Antibody mutations against an Enterococcus DUF1801 domain-containing protein

A loop tryptophan is the landmark of this site on a DUF1801 domain-containing protein from Enterococcus, and both chains of the starting antibody Fv gather around it. All structures and outcomes below come from modelling, and none has been checked by experiment.

Target sequence: MLKTDIQTFYPTYSALEKQKLTELQKLIHKIAEESQIEIVESTKWGQLSFATPNGTPLRIDRFSDTRIALFVHCQTHLIEDWRSLFSDTLNFSKNRAILFELDEPIPEEPLKICIDQAFNYHSKEKKG

Starting Fv: VH: QVQLVQSGAEVKKPGASVKLSCKASGYTFTDLPMNWVRQAPGQGLEWIGRIDPGFDLTSYAQKFQGRATLTADESTSTAYMELSSLRSEDTAVYFCAREALLDGHDVIAYWGQGTLVTVSS VL: DIQMTQSPSSLSASVGDRVTITCRASQSVGDELNWYQQKPGKAPKLLIYAASSLHSGVPSRFSGSGSGTDFTLTISSLQPEDFATYYCQQTDLLPATFGQGTKVEIK

Computed backbone of the complex, before any changes:
């Protein structure tokens, strides 16, 4: 169930930006449901944030006039790992973002792998 | 060790512009956003805006939209704030302040020493 | 914009007193609420983040509580170095507004 209405949360964004952010929001929830992971939406610094019990937070927002992004924290190694796996299907920026063109479909299959890894980022840490 | 070293005090006339600098060291400059906050004499803290230097993404308080410009120079690890059309009520100490990641929260935790800008006829 | 209203605007207290400062947001900010201490001529210093989490190096006499719209900073036993101005800040939405401040003075 979507907690946040993108239309009212990002009111000054273009219709296409809002539509694309809504698609991404829905996909994040779909992946969480398929993996039976509880997800919590919140606001942080004016950005929509997604938290899971054992994961690293994800954020979605506008990136440029032609792109939106899914952001992860710079202290993870996730973007580096994902770039090595999906460089021909996903676009990345720095160590912090996956980029999506407004006029292209979101590639769901590679993104599902990425988001599942973010949801479980801390699950594989073992106590010494 | 994180350090934010700000440029020196400025005296300006109404209508002028000022550009302040904040040189960062002790971390990777493009990893974390920089905030600008001001404090008029005897007054509280007022948030001006935020720049993410890794992406050149800026956000401004409505009051400063159109007058404040935040920029960053990655090659020198320096953030800048320019404020135009200065008025006497812009007299304040201007701080740069960097965020830290604390338990999944982005929190302003490191402050520069502040730069006094005085606007008088 | 989310308005942050602190109460009281100033107070006078003695060493050893329990001091309580409140901060009210004009709409829910969840736990995105920080507290800062500022002494004259100095930059602010982070005390509490995420409403109730004590920042490293801050004495345990400081505590924060609340969520949503109503938040409290408590100093359990005021010390001479605690005479300062205290600010709350929300970081839920932009602009990331500060409260007006609460000045704690020696009685």
């Amino acid at each position: 169930m979507l907690k946040t209405d993108i239309q009212t949360f990002y009111p000054t964004y273009s219709a296409l930006e809002k539509q694309k952010l809504t698609e991404l929001q829905k996909l994040i929830h779909k992946i969480a449901e398929e993996s039976q992971i509880e997800i919590v939406e919140s606001t942080k610094w004016g950005q929509l944030s997604f938290a899971t019990p054992n994961g690293t937070p994800l954020r979605i927002d506008r990136f440029s006039d032609t792109r939106i992004a899914l952001f992860v924290h710079c202290q993870t190694h996730l973007i580096e790992d994902w770039r090595s796996l999906f460089s021909d299907t996903l676009n990345f920026s720095k160590n912090r973002a996956i980029l999506f063109e407004l006029d292209e479909p979101i590639p769901e299959e590679p993104l599902k792998i990425c988001i599942d890894q973010a949801f479980n980022y801390h699950s594989k840490e073992k106590k010494g | 060790q994180v350090q934010l070293v700000q440029s020196g005090a400025e005296v300006k006339k109404p209508g002028a512009s000022v550009k302040l600098s904040c040189k960062a060291s002790g971390y990777t400059f493009t990893d974390l956003p920089m905030n600008w906050v001001r404090q008029a004499p005897g007054q509280g803290l007022e948030w001006i805006g935020r720049i993410d230097p890794g992406f050149d993404l800026t956000s401004y308080a409505q009051k400063f939209q159109g007058r404040a410009t935040l920029t960053a120079d990655e090659s020198t690890s320096t953030a800048y704030m320019e404020l135009s059309s200065l008025r006497s009520e812009d007299t304040a100490v201007y701080f740069c302040a960097r965020e830290a990641l604390l338990d999944g929260h982005d929190v302003i935790a490191y402050w520069g020493q502040g730069t006094l800008v005085t606007v008088s006829s | 914009d989310i308005q942050m209203t602190q109460s009281p605007s100033s107070l006078s207290a003695s060493v050893g007193d329990r001091v309580t400062i409140t901060c009210r947001a004009s709409q829910s900010v969840g736990d995105e609420l920080n507290w800062y201490q500022q002494k004259p001529g100095k930059a602010p210093k982070l005390l509490i983040y995420a409403a109730s989490s004590l920042h490293s190096g801050v004495p345990s006499r400081f505590s924060g509580s609340g969520s949503g719209t109503d938040f409290t900073l408590t100093i359990s036993s005021l010390q001479p170095e605690d005479f300062a101005t205290y600010y709350c800040q929300q970081t839920d939405l932009l602009p990331a507004t500060f409260g007006q401040g609460t000045k704690v003075e020696i009685k």

Antibody residues carry H: (heavy) or L: (light) and are numbered sequentially along each chain; unprefixed residues belong to the target. The tryptophan is Trp45. Each round mutates the baseline, the best design so far.

Round 1. L:A96Y replaces a small CDR-L3 side chain that rests against Trp45. The variant underperforms badly in silico, and no reliable complex emerges. A tyrosine ring probably cannot fit where a methyl group meets the indole.

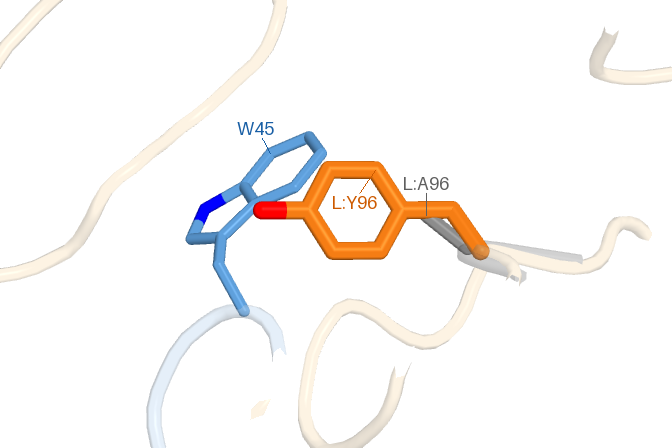
L:A96Y beside Trp45, overlaid on the baseline pose, with the old side chain gray, the new one orange and target residues blue. Dashes in these pictures mark polar contacts in a single prediction; some don't hold up in repeat predictions, and the text doesn't count them.

Round 2. H:D31A + H:L57E + L:L93P alters a CDR-H1 contact with Cys74, a CDR-H2 residue grazing Phe63 and a CDR-L3 contact with Thr43. Predicted binding is much weaker. The model cannot place the antibody with confidence, so the cause is unresolved, though proline could distort the loop that holds Trp45.

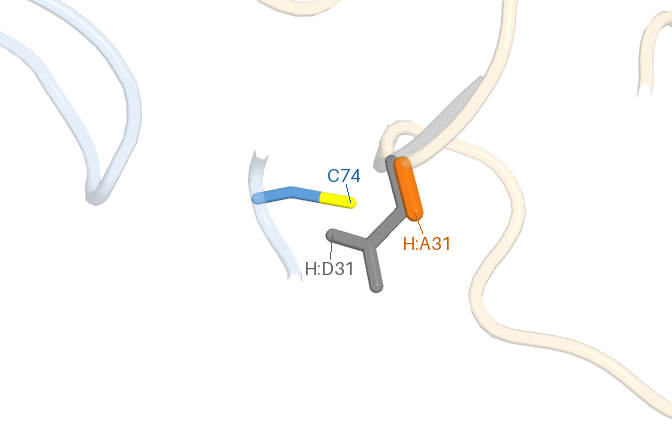
H:D31A near Cys74, overlaid on the baseline pose.

Round 3. H:G104K + L:L94Q changes a CDR-H3 glycine that brushes Lys44 and a leucine lying against Trp45. Predicted affinity decreases sharply, leaving no dependable contacts to inspect. Either a positive charge near Lys44 or a polar amide beside the indole could be responsible.

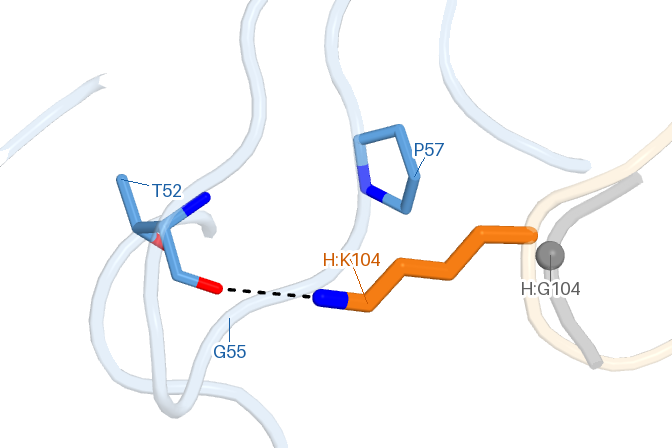
H:G104K with Thr52, Gly55 and Pro57.

Round 4. H:D106I removes a CDR-H3 aspartate that forms a salt bridge with Arg59, touches Trp45 and hydrogen-bonds to it through the backbone. The design falls far below the baseline in silico. Isoleucine keeps the Trp45 contacts and reaches His73, but the salt bridge goes, as do the contacts of H:Glu74 with Lys94 and H:Glu99 with Trp45. New contacts elsewhere do not compensate, suggesting that Arg59 needs an acidic partner.

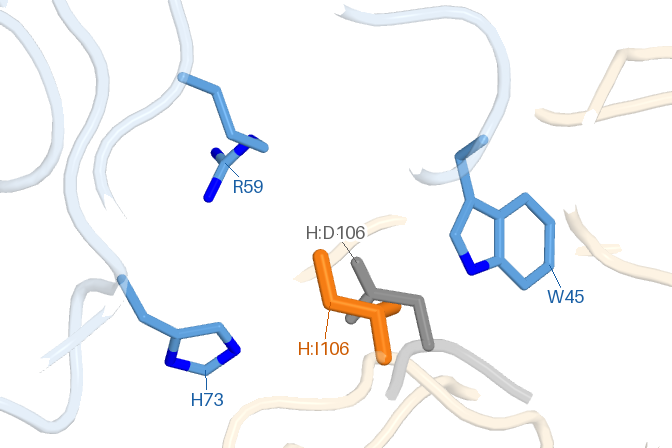
H:D106I with Trp45, Arg59 and His73.

Round 5. H:R50V + H:G104Y + L:A96T changes two neighbours of Trp45 and the glycine near Lys44. H:Arg50, in CDR-H2, also sits close to the like-charged Arg59. Predicted binding is far weaker, with no trustworthy docking. Any relief of repulsion may be outweighed by reshaping the tryptophan pocket, although the mutations cannot be separated.

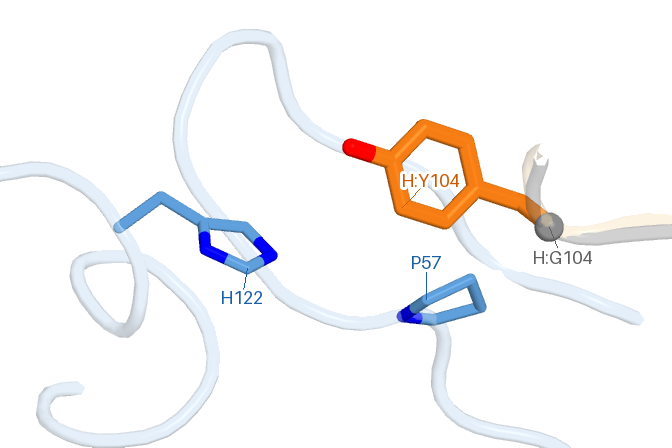
H:G104Y with Pro57 and His122, overlaid on the baseline pose.

Round 6. H:F55G + L:E32D removes a CDR-H2 ring nestled among Phe63, Phe71, Ser93, Lys94, Arg96 and Ala97, and shortens the CDR-L1 partner of Lys44. Predicted affinity decreases. L:Asp32 keeps the salt bridge, whereas glycine only skims the ring's former patch, and L:Asp92 loses its backbone hydrogen bond to Trp45. The missing aromatic surface is the likelier cost.

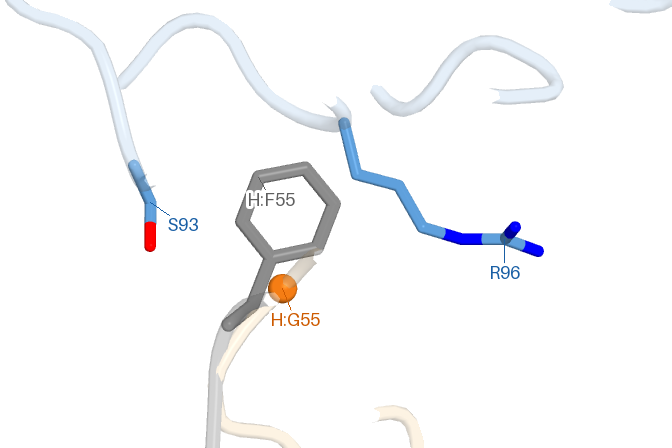
H:F55G with Ser93 and Arg96, the baseline binder overlaid on the new pose.

Round 7. H:R50F + L:T91K + L:A96T changes three residues touching Trp45, of which L:Thr91 also bonds to it backbone to backbone. This combination underperforms heavily in silico and yields no credible complex. Each replacement is bulkier or more branched, so crowding is plausible.

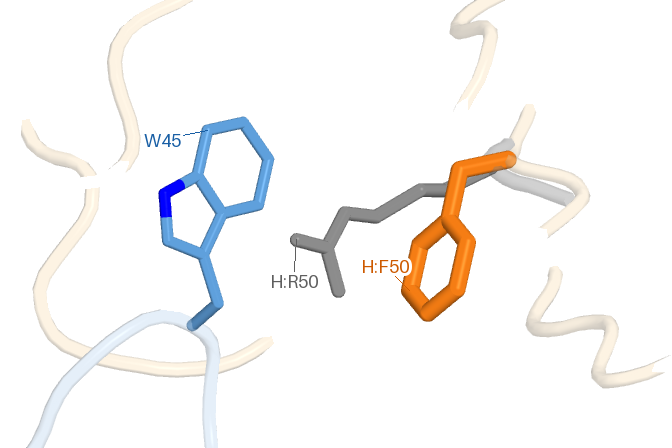
H:R50F beside Trp45, overlaid on the baseline pose.

Round 8. H:G104D puts a carboxylate on the glycine that brushes Lys44. Predicted binding is stronger, and the mutation joins the baseline. The aspartate settles against Pro57. That modest contact does not fully explain the gain; negative charge may also suit a site containing Lys44 and Arg59.

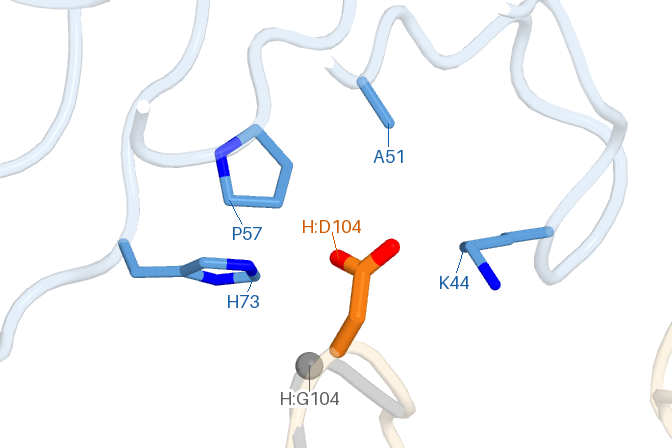
H:G104D with Lys44, Ala51, Pro57 and His73.

Round 9. H:D31L + H:D52E changes two aspartates. In the current baseline, H:Asp31 touches Cys74 and hydrogen-bonds to Asn95 and, through its backbone, Arg96; H:Asp52 pairs with Arg96. The variant underperforms in silico. Glutamate retains the salt bridge, but leucine makes only glancing contacts. H:Thr30 loses its bond to Arg96, and H:Phe55 slips from Phe71 and Ala97. This corner seems to fit short polar side chains best.

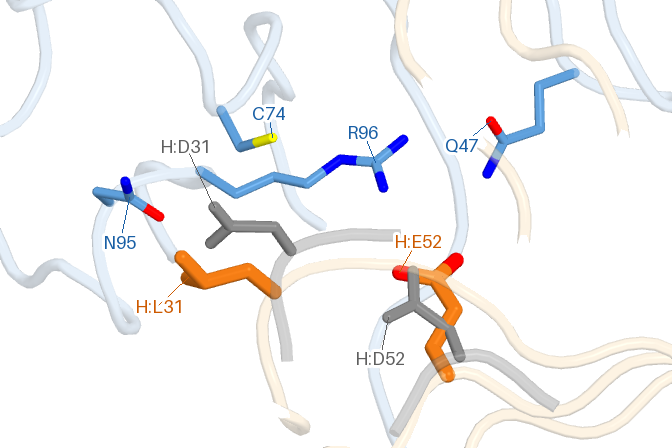
H:D31L + H:D52E with Gln47, Cys74, Asn95 and Arg96.

Round 10. H:D31Y + L:T91D replaces the same aspartate beside Cys74, Asn95 and Arg96, along with the threonine against Trp45. Predicted affinity decreases steeply, and the antibody's placement becomes uncertain. Extra bulk at the first position or a buried charge at the second could explain it.

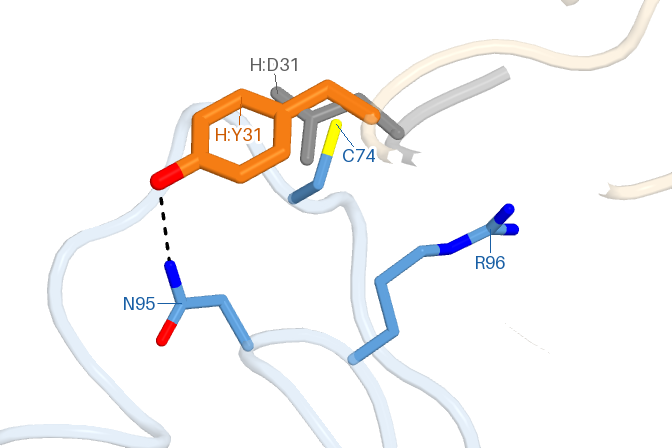
H:D31Y with Cys74, Asn95 and Arg96.

Round 11. L:T91K alone changes the threonine that touches Trp45 and bonds to its backbone. Predicted binding is much weaker, again without a reliable complex. This mutation could therefore account for round 7 by itself. Together with round 10, it suggests that the pocket tolerates charge poorly at this position.

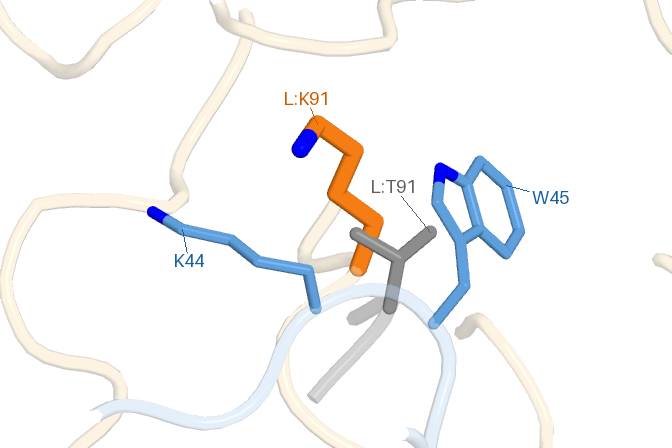
L:T91K with Lys44 and Trp45.

Round 12. H:L32Y + H:L101F + H:H105Y replaces a CDR-H1 leucine grazing Cys74, a CDR-H3 leucine against His73 and a histidine hydrogen-bonded to Lys44. The trio outperforms the baseline in silico and is carried forward. H:Tyr32 covers His73, Cys74 and Gln75 and hydrogen-bonds to Gln75, while H:Phe101 spans His73 and Gln75. H:Tyr105 gives up the Lys44 bond, but H:Asp104 gains bonds to Thr56 and His122. Broader aromatic coverage probably helps, though no mutation is isolated.

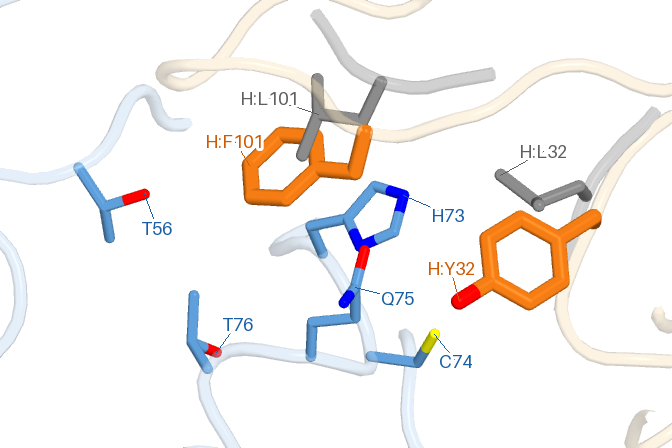
H:L32Y + H:L101F with Thr56, His73, Cys74, Gln75 and Thr76.

Round 13. H:Y105V + L:D92S changes the tyrosine skimming Lys44 and a CDR-L3 aspartate that touches Thr43 and makes backbone bonds with Trp45 and Gly46. Predicted affinity increases, making this the new baseline. Valine has no lasting target contact. Serine preserves the backbone bonds and adds a hydrogen bond to the Thr43 backbone, while L:Asp31 pairs with Lys44. A closer polar fit along this stretch may explain the shared gain.

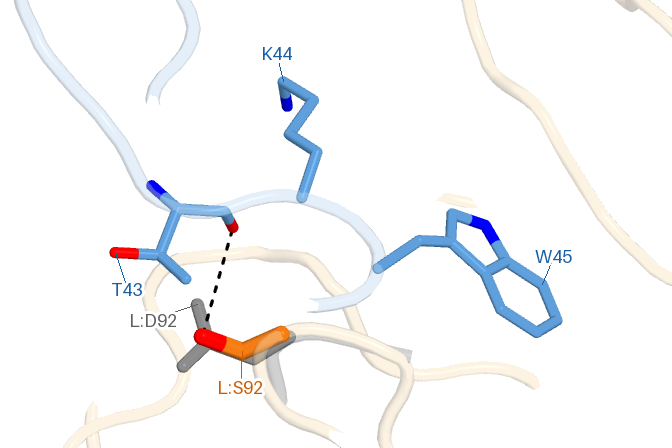
L:D92S with Thr43, Lys44 and Trp45.

Round 14. H:D104N + L:D31L + L:L93S alters the aspartate engaging Thr56, Pro57 and His122, a salt-bridge partner of Lys44 and the leucine against Thr43. Predicted binding is weaker. Asparagine keeps Pro57 and the His122 bond but trades Thr56 for the Gly55 backbone. L:Leu31 loses the salt bridge, and L:Ser93 hardly reaches Thr43. Lost charge and lost packing may both contribute.

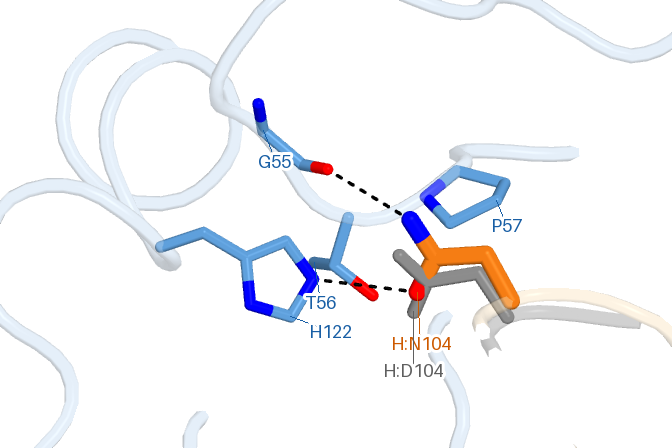
H:D104N with Gly55, Thr56, Pro57 and His122.

Round 15. H:G54A + H:F101Y + L:S92L changes a CDR-H2 glycine lightly touching Lys94 and Arg96, the ring against His73 and Gln75, and the serine bonded to Thr43. The set underperforms in silico. Alanine takes over the Lys94 contact from H:Phe55, and tyrosine adds a bond to Thr56. Leucine keeps the backbone bonds and touches Thr43 but cannot hydrogen-bond through its side chain. That loss or the shift around H:Phe55 may outweigh the additions.

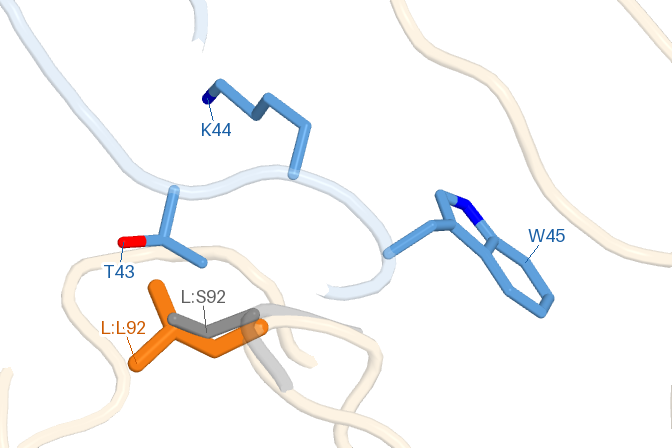
L:S92L with Thr43, Lys44 and Trp45.

Round 16. H:F55Y adds a hydroxyl to the ring lying among Phe63, Phe71 and their neighbours. Predicted affinity is essentially unchanged, so phenylalanine stays. Tyrosine keeps most of the packing, loses Ala97 and bonds to the backbones of Ser93 and Arg96. The new bonds may only repay the cost of stripping water from the hydroxyl.

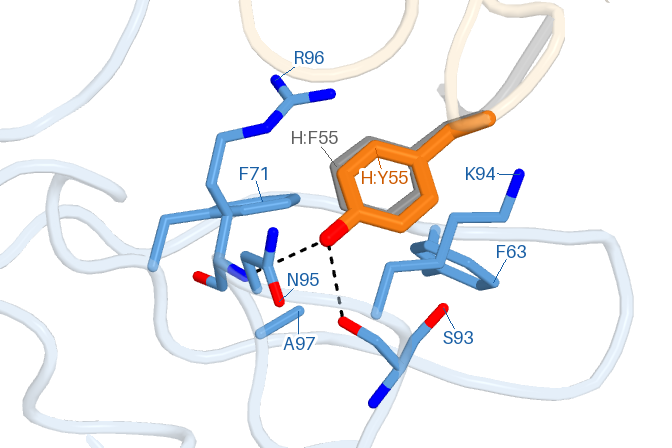
H:F55Y with Phe63, Phe71, Ser93, Lys94, Asn95, Arg96 and Ala97.

Round 17. H:D104G + H:D106E removes the side chain engaging Thr56, Pro57 and His122, and lengthens the aspartate that pairs with Arg59, touches Trp45 and now hydrogen-bonds to His73. Predicted affinity decreases. Glycine retains only a faint Pro57 contact. Glutamate keeps the salt bridge and backbone bond but loses the His73 bond and Trp45 packing, and L:Asp31 parts from Lys44. Reversing round 8 likely costs something, and the longer acid may too.

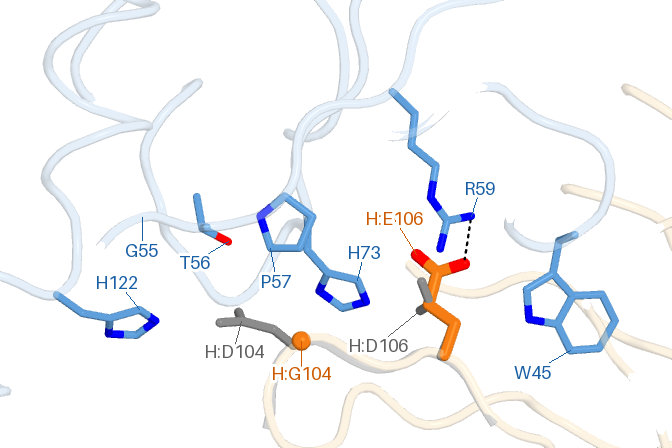
H:D104G + H:D106E with Trp45, Gly55, Thr56, Pro57, Arg59, His73 and His122.

The best design is the round 13 baseline, which differs from the start by H:L32Y + H:L101F + H:G104D + H:H105V + L:D92S. It far outperforms the starting Fv in silico, and its interface is modelled with confidence.

Final Fv: VH: QVQLVQSGAEVKKPGASVKLSCKASGYTFTDYPMNWVRQAPGQGLEWIGRIDPGFDLTSYAQKFQGRATLTADESTSTAYMELSSLRSEDTAVYFCAREAFLDDVDVIAYWGQGTLVTVSS VL: DIQMTQSPSSLSASVGDRVTITCRASQSVGDELNWYQQKPGKAPKLLIYAASSLHSGVPSRFSGSGSGTDFTLTISSLQPEDFATYYCQQTSLLPATFGQGTKVEIK

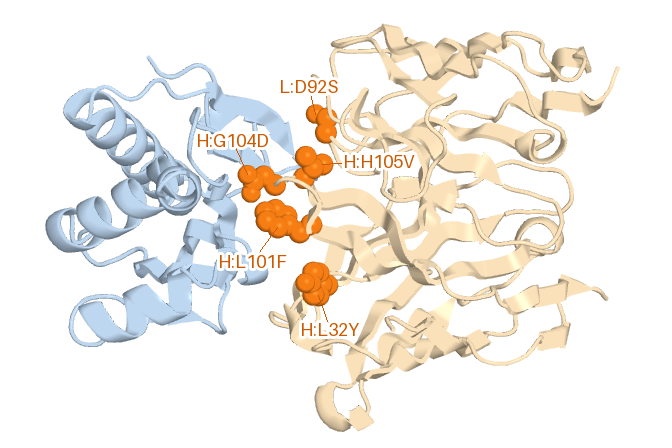
The final complex, with the target pale blue, the binder pale orange and side chains that differ from the start as orange spheres.

The predictions favor leaving the Trp45 pocket intact, with compact L:Thr91 and L:Ala96 alongside L:Leu94 and H:Arg50, and with CDR-L3 backbone bonds to Trp45 and Gly46. Bulk at L:96 and lysine at L:91 are the clearest things to avoid. At neighbouring L:92, the preferred design has a small hydroxyl side chain that reaches the Thr43 backbone.

Around that pocket, the models favor acids facing the target's basic residues: H:Asp106 at Arg59, H:Asp52 at Arg96, and L:Asp31 and L:Glu32 at Lys44. A hydrophobic replacement at H:106 is costly. Aspartate also suits H:104, near Thr56, Pro57 and His122, and is best retained at H:31.

Aromatic rings complete the predicted interface: phenylalanine or tyrosine at H:55 against Phe63 and Phe71, and H:Tyr32 with H:Phe101 over His73 to Gln75. Preferences inferred from combined mutations remain tentative, and an extra hydrogen bond alone does not guarantee stronger predicted binding.